The binder, a 112-residue nanobody, covered a surface formed mainly by the C-terminal portion of a PRC-barrel domain-containing protein from an unclassified Streptomyces. Strands and adjoining loops there presented small hydrophobic patches among polar and charged side chains.

Target sequence: MLLSEISGRTVMSAAEATTLGVVDGLVLAPGRGRVAALRLRRTGGSANLLPWSGIRAVGEDAVMAADRDALRRPDGELKPLAEASEDLVGKRLLTDAGTDEGQLADIDFSADSGVVLALRTDSGQYPGTALVGIGSYAAVLRVP

Starting nanobody sequence: EVQLVESGGGLVQAGGSLRLSCVASGIDIQNDLMAWYRQPPGNERDWVATIGDTETVQADSVKGRFTVSRDNAKNTLYLQMNSLEPEDTATYYCWDNDYEIWGQGTLVTVSS

The predicted pose of the binder on its target:
């Protein structure tokens, strides 16, 4: 599943049968090669992150959370990850040897597990396993 | 000791098929994030395909031709390569991301 495919998808609470927000981006945990959370917009408050553990299902028409209490504020361990994961599309890619590999265009991840499978650029692809770290300036890729 | 051992490489004509195996010992690869890479002669190691728990993704250059799979009972990762081209000539390596280990590689030569 691509970030571009899930962007704009409605997030629903199963327990309350209400809309919680709309998918706006990903929060990555690069050391684990996984999506840590979905970033939402139109949540009506500061709790705009849906941690992967709070996702009941990633459906074709909606992302399902168990209830509204699944949403989190960007605090604690999520805060630095969420800040680093701002503006993922267009983020600079550097190798751990300091070579520019262009800009991140899309992310392919598992809808089932949240594993980052691939990073897509205008000129190529990288395995999700190459992602070493993400900061405000760039994401860093391991050279194999 | 922990090892990954690739096999199944060899000489094949263009348009042919091969199935590579990566047998793990000393670890259980079930649900590990694993990948195939290849190193063409005189070039750098390139990513080929990745397998997570159940989902797979292939590099664009091999999409539709190569399939990665895993047999948990045999503790083995596979790469099925179809419609082989001379550009696929390389040493193929197995990588386990969870243990951060490489195999020793198996050579595939595709002749025209």
């Amino acid at each position: 599943m691509l970030l571009s495919e899930i962007s704009g998808r409605t997030v629903m609470s199963a327990a309350e049968a209400t809309t919680l927000g709309v998918v706006d981006g990903l929060v990555l945990a690069p050391g684990r090669g996984r999506v840590a959370a979905l970033r939402l917009r139109r949540t009506g408050g500061s709790a705009n992150l849906l941690p992967w553990s709070g996702i009941r299902a990633v459906g074709e028409d909606a992302v399902m959370a168990a209830d509204r209490d699944a949403l989190r504020r960007p605090d604690g361990e999520l805060k630095p990850l969420a800040e680093a994961s701002e503006d993922l599309v267009g983020k600079r890619l550097l190798t751990d040897a300091g070579t520019d590999e262009g800009q991140l265009a899309d992310i392919d991840f598992s809808a089932d597990s949240g594993v980052v499978l691939a990073l897509r650029t205008d000129s190529g692809q990288y395995p999700g396993t190459a992602l070493v770290g993400i900061g405000s300036y760039a994401a860093v890729l391991r050279v194999p | 000791e922990v090892q990954l051992v690739e096999s199944g490489g060899g000489l094949v004509q263009a348009g042919g098929s091969l199935r590579l195996s990566c047998v793990a010992s000393g670890i259980d690869i079930q649900n590990d994030l694993m990948a195939w890479y290849r190193q063409p002669p005189g070039n750098e190691r390139d990513w080929v395909a990745t397998i997570g728990d159940t989902e797979t993704v292939q590099a664009d250059s091999v999409k539709g031709r190569f399939t990665v799979s895993r047999d948990n009972a045999k503790n083995t990762l596979y790469l099925q390569m179809n419609s082989l081209e001379p550009e696929d000539t390389a040493t193929y390596y197995c990588w386990d991301n969870d243990y951060e280990i490489w195999g020793q590689g198996t050579l595939v030569t595709v002749s025209s």

All structures and binding outcomes described here were predicted computationally rather than measured. Numbering is sequential along each chain and follows no antibody scheme; residues belong to the binder unless assigned to the target.

In the starting complex, CDR2 lay against target Ser110, Leu117 and Ala118. From the framework, Trp47 covered target Gln125 to Pro127, Asp60 formed a salt bridge with target Arg120, and Tyr37 and Trp102 met target Pro144. Each design was made from, and compared with, the best sequence so far, termed the parent sequence.

## Design 1

Compared with the parent sequence, the binder carrying Glu55Gly and Asn97Phe lost predicted affinity. Glu55 in CDR2 had hydrogen-bonded to target Ser110, and Asn97 in CDR3 had rested against target Thr129. Glycine removed one polar side chain and phenylalanine replaced the other with a ring, but without a reliable pose neither could be blamed.

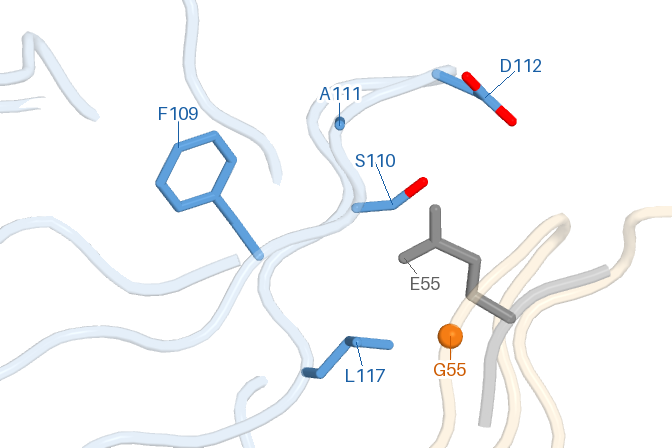
Glu55Gly near target Ser110, Asp112 and Leu117, with the old side chain gray, the new one orange and target residues blue. In every panel, a dashed line is a polar contact in that particular model; only those that persist from model to model count as bonds in the text.

## Design 2

For modelled binding, Val57Tyr with Asn97Thr was detrimental. Val57 in CDR2 had fitted against target Leu117 and Ala118, where tyrosine may have been too bulky. The variant could not be placed confidently, and the change at 97 may also have contributed.

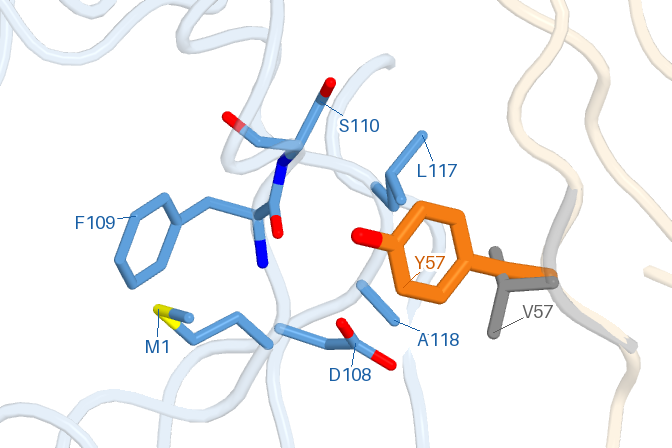
Val57Tyr, laid onto the parent pose, near target Asp108, Leu117 and Ala118.

## Design 3

Predicted binding after Thr50Pro and Asn97Ser was weaker. Thr50 in CDR2 had only grazed target Leu117 and Pro127. Proline might have distorted the backbone, although no dependable pose was available to show this.

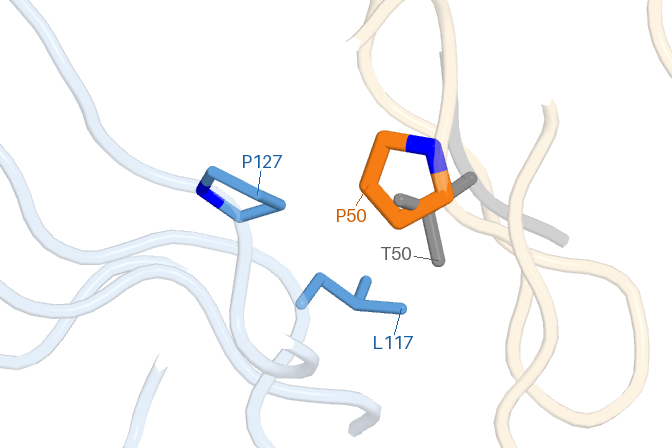
Thr50Pro near target Leu117 and Pro127.

## Design 4

Per the model, Thr50Trp with Asp53Gln probably impaired target recognition. Both original CDR2 residues had made marginal contacts, Asp53 with target Ser113. The new pose was uncertain, and crowding by tryptophan was only one possible cause. The starting sequence remained the parent.

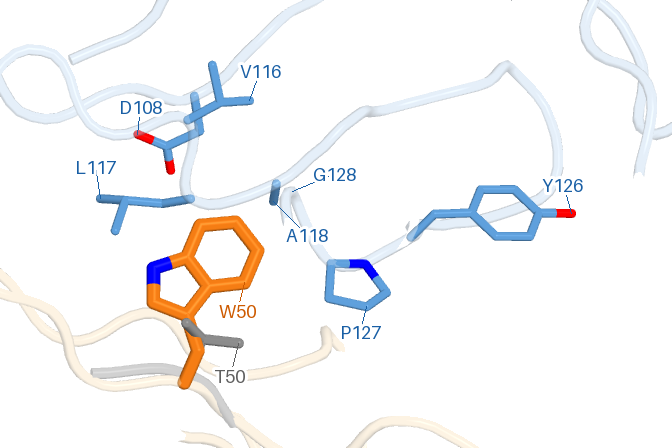
Thr50Trp, laid onto the parent pose, near target Leu117, Tyr126 and Pro127.

## Design 5

Relative to the parent sequence, the binder carrying Glu55Tyr gained predicted affinity. Position 55 exchanged its hydrogen bond to target Ser110 for packing against target Val115 and Leu117, hydrophobic partners suited to a ring. Elsewhere, Asp60 gained a hydrogen bond to target Gln125 and Glu100 a salt bridge with target Arg142, while Leu33, Val57 and Asn97 lost some packing. The change was kept.

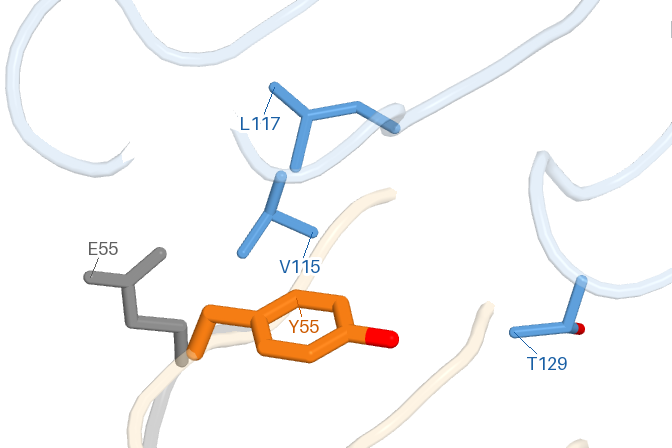
Glu55Tyr near target Val115, Leu117 and Thr129, with the old binder laid onto the new pose.

## Design 6

In terms of computed binding, Ala59Leu with Asn97His was beneficial. Leu59 in CDR2 lay against target Gln125, which alanine had scarcely reached, and His97 brushed target Thr129 where asparagine had lost steady contact. The added packing plausibly helped, and both changes were carried forward.

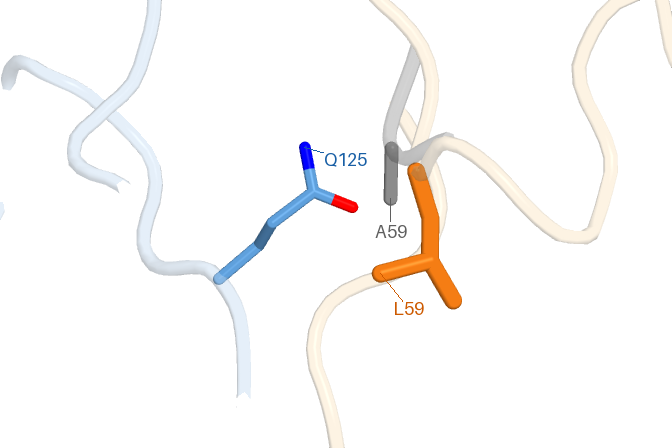
Ala59Leu beside target Gln125.

## Design 7

After Gly52Tyr and Tyr55Asp, predicted binding was much stronger. Where glycine had made no stable contact, Tyr52 in CDR2 hydrogen-bonded to target Arg34 and covered target Ser113 and Val115. Asp55 restored the hydrogen bond to target Ser110 and retained contact with target Leu117, despite approaching the like charge of target Asp112. The pair apparently allowed aromatic packing and polar bonding to coexist, and both entered the parent sequence.

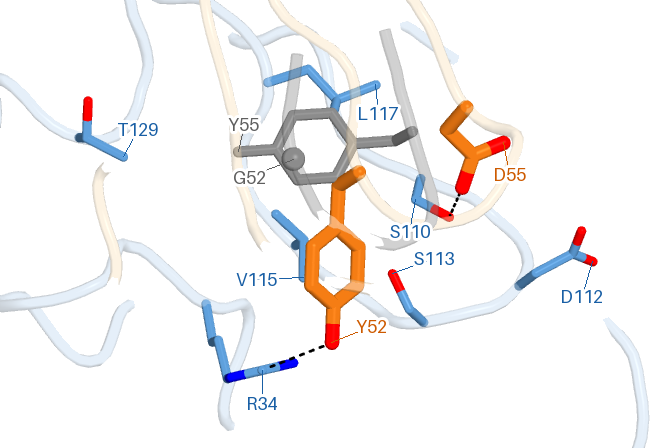
Gly52Tyr and Tyr55Asp near target Arg34, Ser110, Asp112, Ser113, Val115 and Leu117.

## Design 8

According to the model, Gln58Ser with Leu59Asn severely impaired recognition. Position 58 in CDR2 skimmed target Gln125 both before and after, whereas Asn59 largely withdrew from it and Asp60 lost a hydrogen bond to it. Loss of leucine's nonpolar surface was a plausible cause.

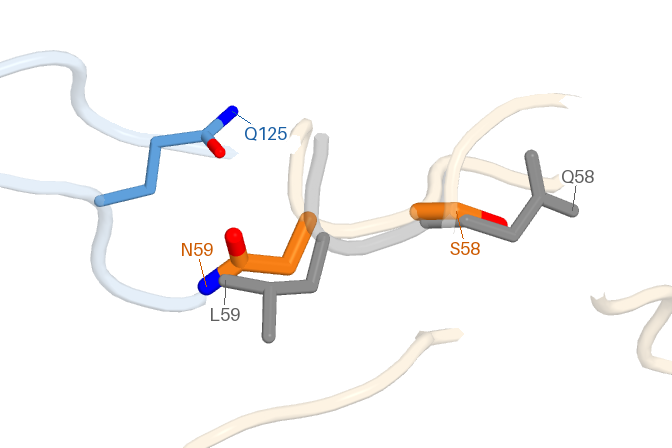
Gln58Ser and Leu59Asn beside target Gln125.

## Design 9

Against the parent sequence, the binder carrying Leu33His and Tyr52Ser showed essentially unchanged predicted affinity. His33 in CDR1 preserved leucine's contact with target Thr129, but Ser52 lost the bond to target Arg34 and most of the ring's packing. A new hydrogen bond from Asp55 to target Ser113, its separation from target Asp112, and a salt bridge from Glu100 to target Arg142 may have compensated. Neither change was kept.

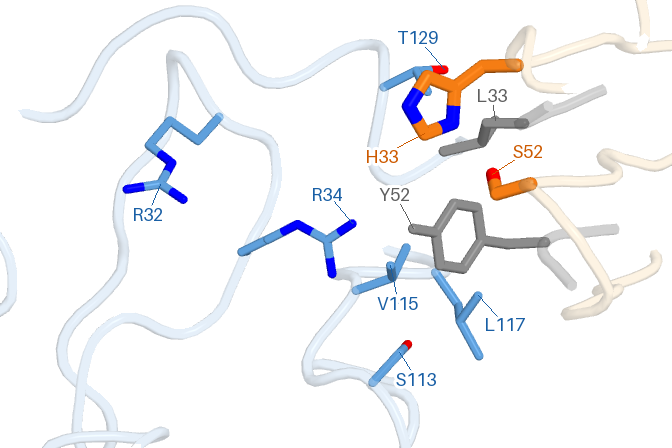
Leu33His and Tyr52Ser near target Arg34, Ser113, Val115 and Thr129.

## Design 10

As far as predicted binding went, Tyr52Trp with Leu59Gln was highly detrimental. Trp52 touched the same target residues as tyrosine but made no hydrogen bond to target Arg34. Gln59 still met target Gln125, while Asp60 lost packing and a hydrogen bond there. Either change could have been responsible.

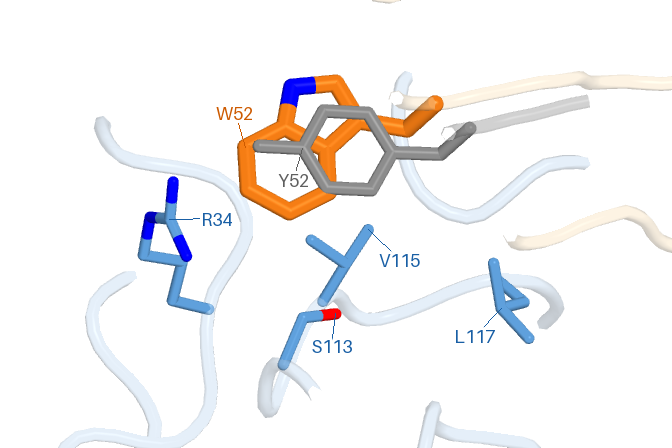
Tyr52Trp near target Arg34, Ser113 and Val115.

## Design 11

Modelled binding after Thr50Asp and Tyr52Arg was far weaker. No reliable pose emerged. In the parent geometry, aspartate would have put a charge beside hydrophobic target Leu117 and Pro127, and arginine would have faced the like charge of target Arg34, both presumably unfavorable.

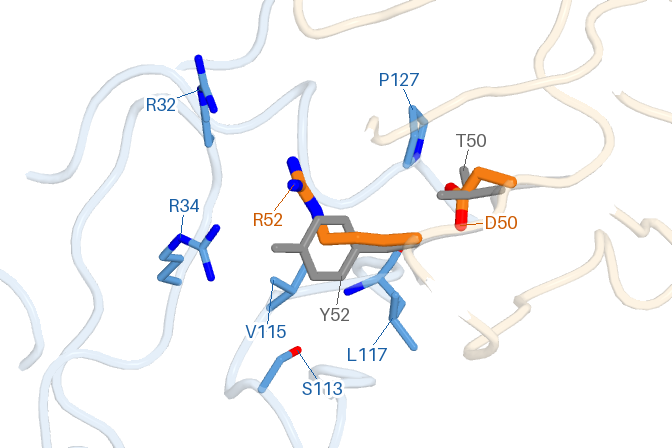
Thr50Asp and Tyr52Arg, laid onto the parent pose, near target Arg32, Arg34, Leu117 and Pro127.

## Design 12

The model indicated that Thr50Leu with Trp95Leu greatly impaired recognition. Leu50 made fuller contact with target Leu117, but Leu95 in CDR3 lost tryptophan's contact with target Pro144. Trp102 also left that proline, and Leu59 left target Gln125. These losses apparently outweighed any gain at 50.

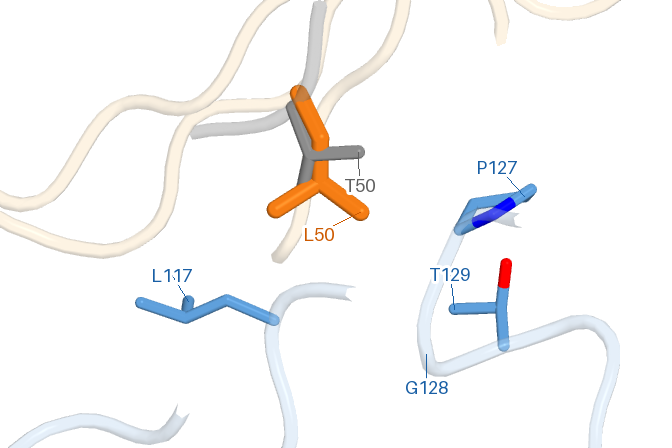
Thr50Leu near target Leu117, Pro127 and Thr129.

## Design 13

In comparison with the parent sequence, the Leu59Phe binder had about the same predicted affinity. Phenylalanine rested on target Gln125 as leucine had, suggesting that either hydrophobic side chain served. Asp60 lost packing and a hydrogen bond there, so similar losses probably did not alone explain designs 8 and 10. Leu59 was retained.

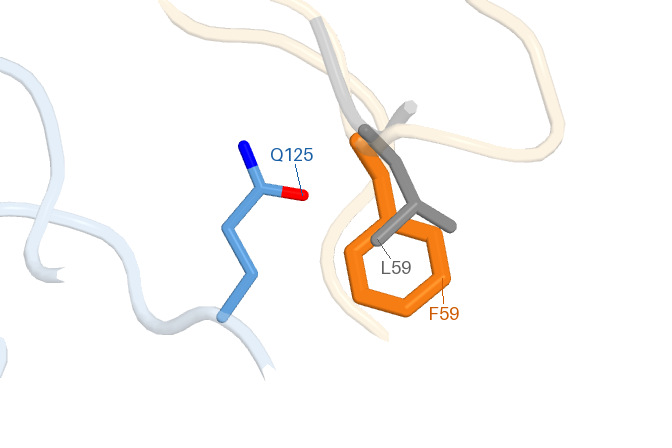
Leu59Phe beside target Gln125.

## Design 14

For predicted binding, Met34Leu with Asp98Glu was beneficial. Position 34 in CDR1 had no persistent target contact before or after, and Glu98 in CDR3 gave up aspartate's salt bridge with target Arg32. The contacts therefore did not explain the gain. Both changes joined the parent sequence.

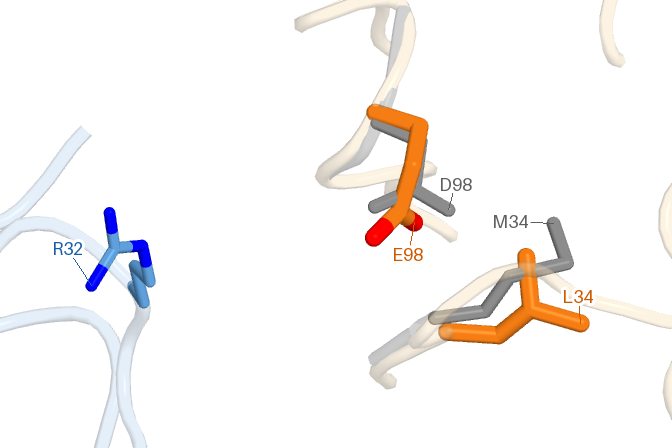
Met34Leu and Asp98Glu, shown with target Arg32.

## Design 15

Computed binding after Asp55Glu and His97Tyr was much weaker. Glu55 still bonded to target Ser110 and remained near target Asp112, but lost contact with target Leu117. Tyr97 kept histidine's packing against target Thr129 and added a hydrogen bond. The longer acid may have fitted poorly, although a cost from tyrosine could not be excluded.

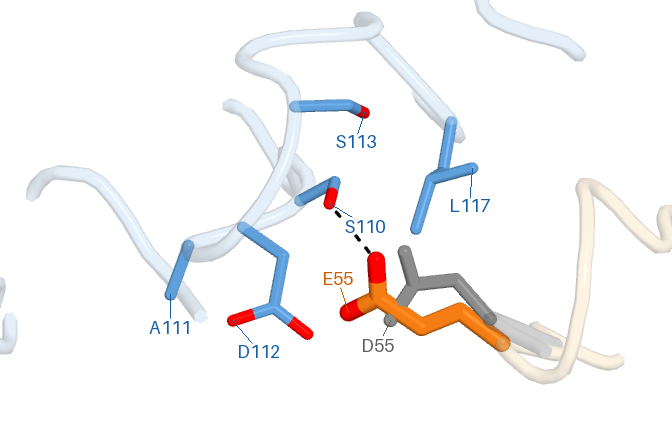
Asp55Glu near target Ser110, Asp112 and Leu117.

## Design 16

Per the model, Tyr52Ala with Thr56Ser sharply impaired recognition. Ala52 still reached target Val115 but could not hydrogen-bond to target Arg34, and Ser56 in CDR2 gained only a glancing contact with target Leu117. Asp55 lost its packing on that leucine, and Tyr37 and Trp95 theirs on target Pro144. This wider loosening may explain the contrast with design 9, which also removed Tyr52.

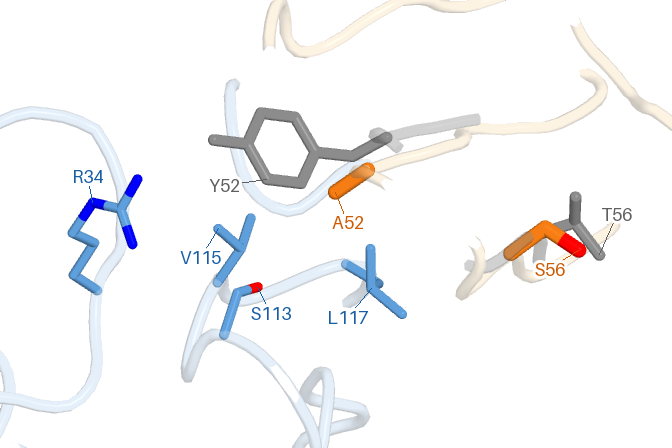
Tyr52Ala and Thr56Ser near target Arg34, Val115 and Leu117.

## Design 17

Relative to the parent sequence, the binder carrying Asp55Ile showed a large loss of predicted affinity. Isoleucine kept contact with target Leu117 and removed the charge near target Asp112, but forfeited both packing and hydrogen bonding with target Ser110. Because tyrosine had done well without that bond in design 5, the preference for a short polar residue may have depended on having Tyr52 nearby.

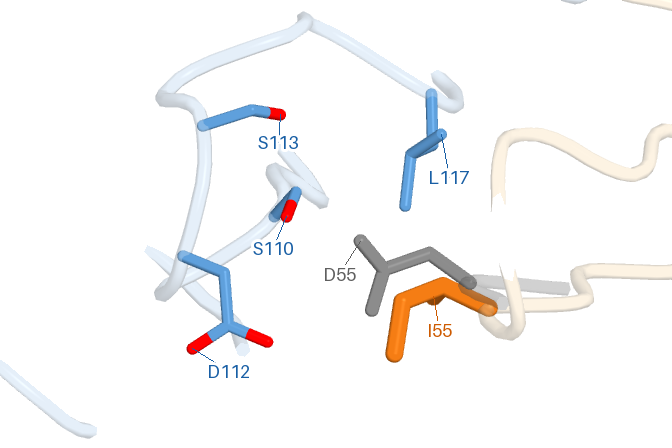
Asp55Ile near target Ser110, Asp112 and Leu117.

## Final design and interface preferences

Design 14 was the best overall, with a confidently modelled interface and far stronger predicted binding than the start. It carried Met34Leu, Gly52Tyr, Glu55Asp, Ala59Leu, Asn97His and Asp98Glu.

Final sequence: EVQLVESGGGLVQAGGSLRLSCVASGIDIQNDLLAWYRQPPGNERDWVATIYDTDTVQLDSVKGRFTVSRDNAKNTLYLQMNSLEPEDTATYYCWDHEYEIWGQGTLVTVSS

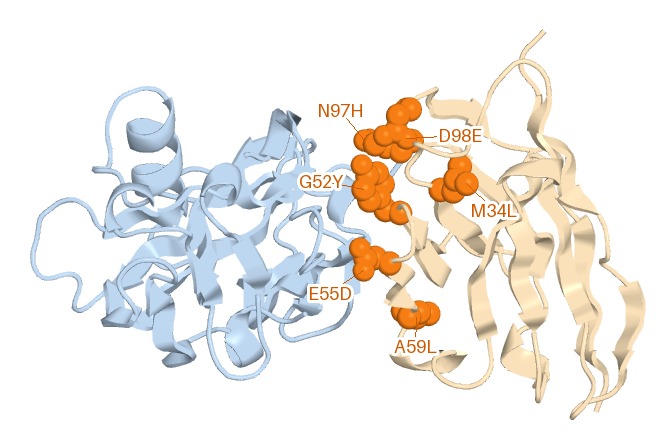
The final complex, with the target pale blue, the binder pale orange and side chains differing from the start as orange spheres.

In CDR2, the predictions favored tyrosine at 52, reaching target Arg34 and Val115, together with aspartate at 55, bonded to target Ser110. They also favored a compact valine at 57 against target Leu117 and Ala118, and leucine or phenylalanine at 59 against target Gln125. Around these, the best design retained Trp47 over target Gln125 to Pro127, acidic Asp60 opposite target Arg120, Leu33 and His97 on target Thr129, and the aromatic Tyr37, Trp95 and Trp102 around target Pro144.

The predictions most directly disfavored isoleucine in place of Asp55. Paired changes argued, less conclusively, against replacing Thr50, enlarging Val57, shrinking Trp95, lengthening the acid at 55, placing a polar amide at 59, or using tryptophan, arginine or alanine at 52.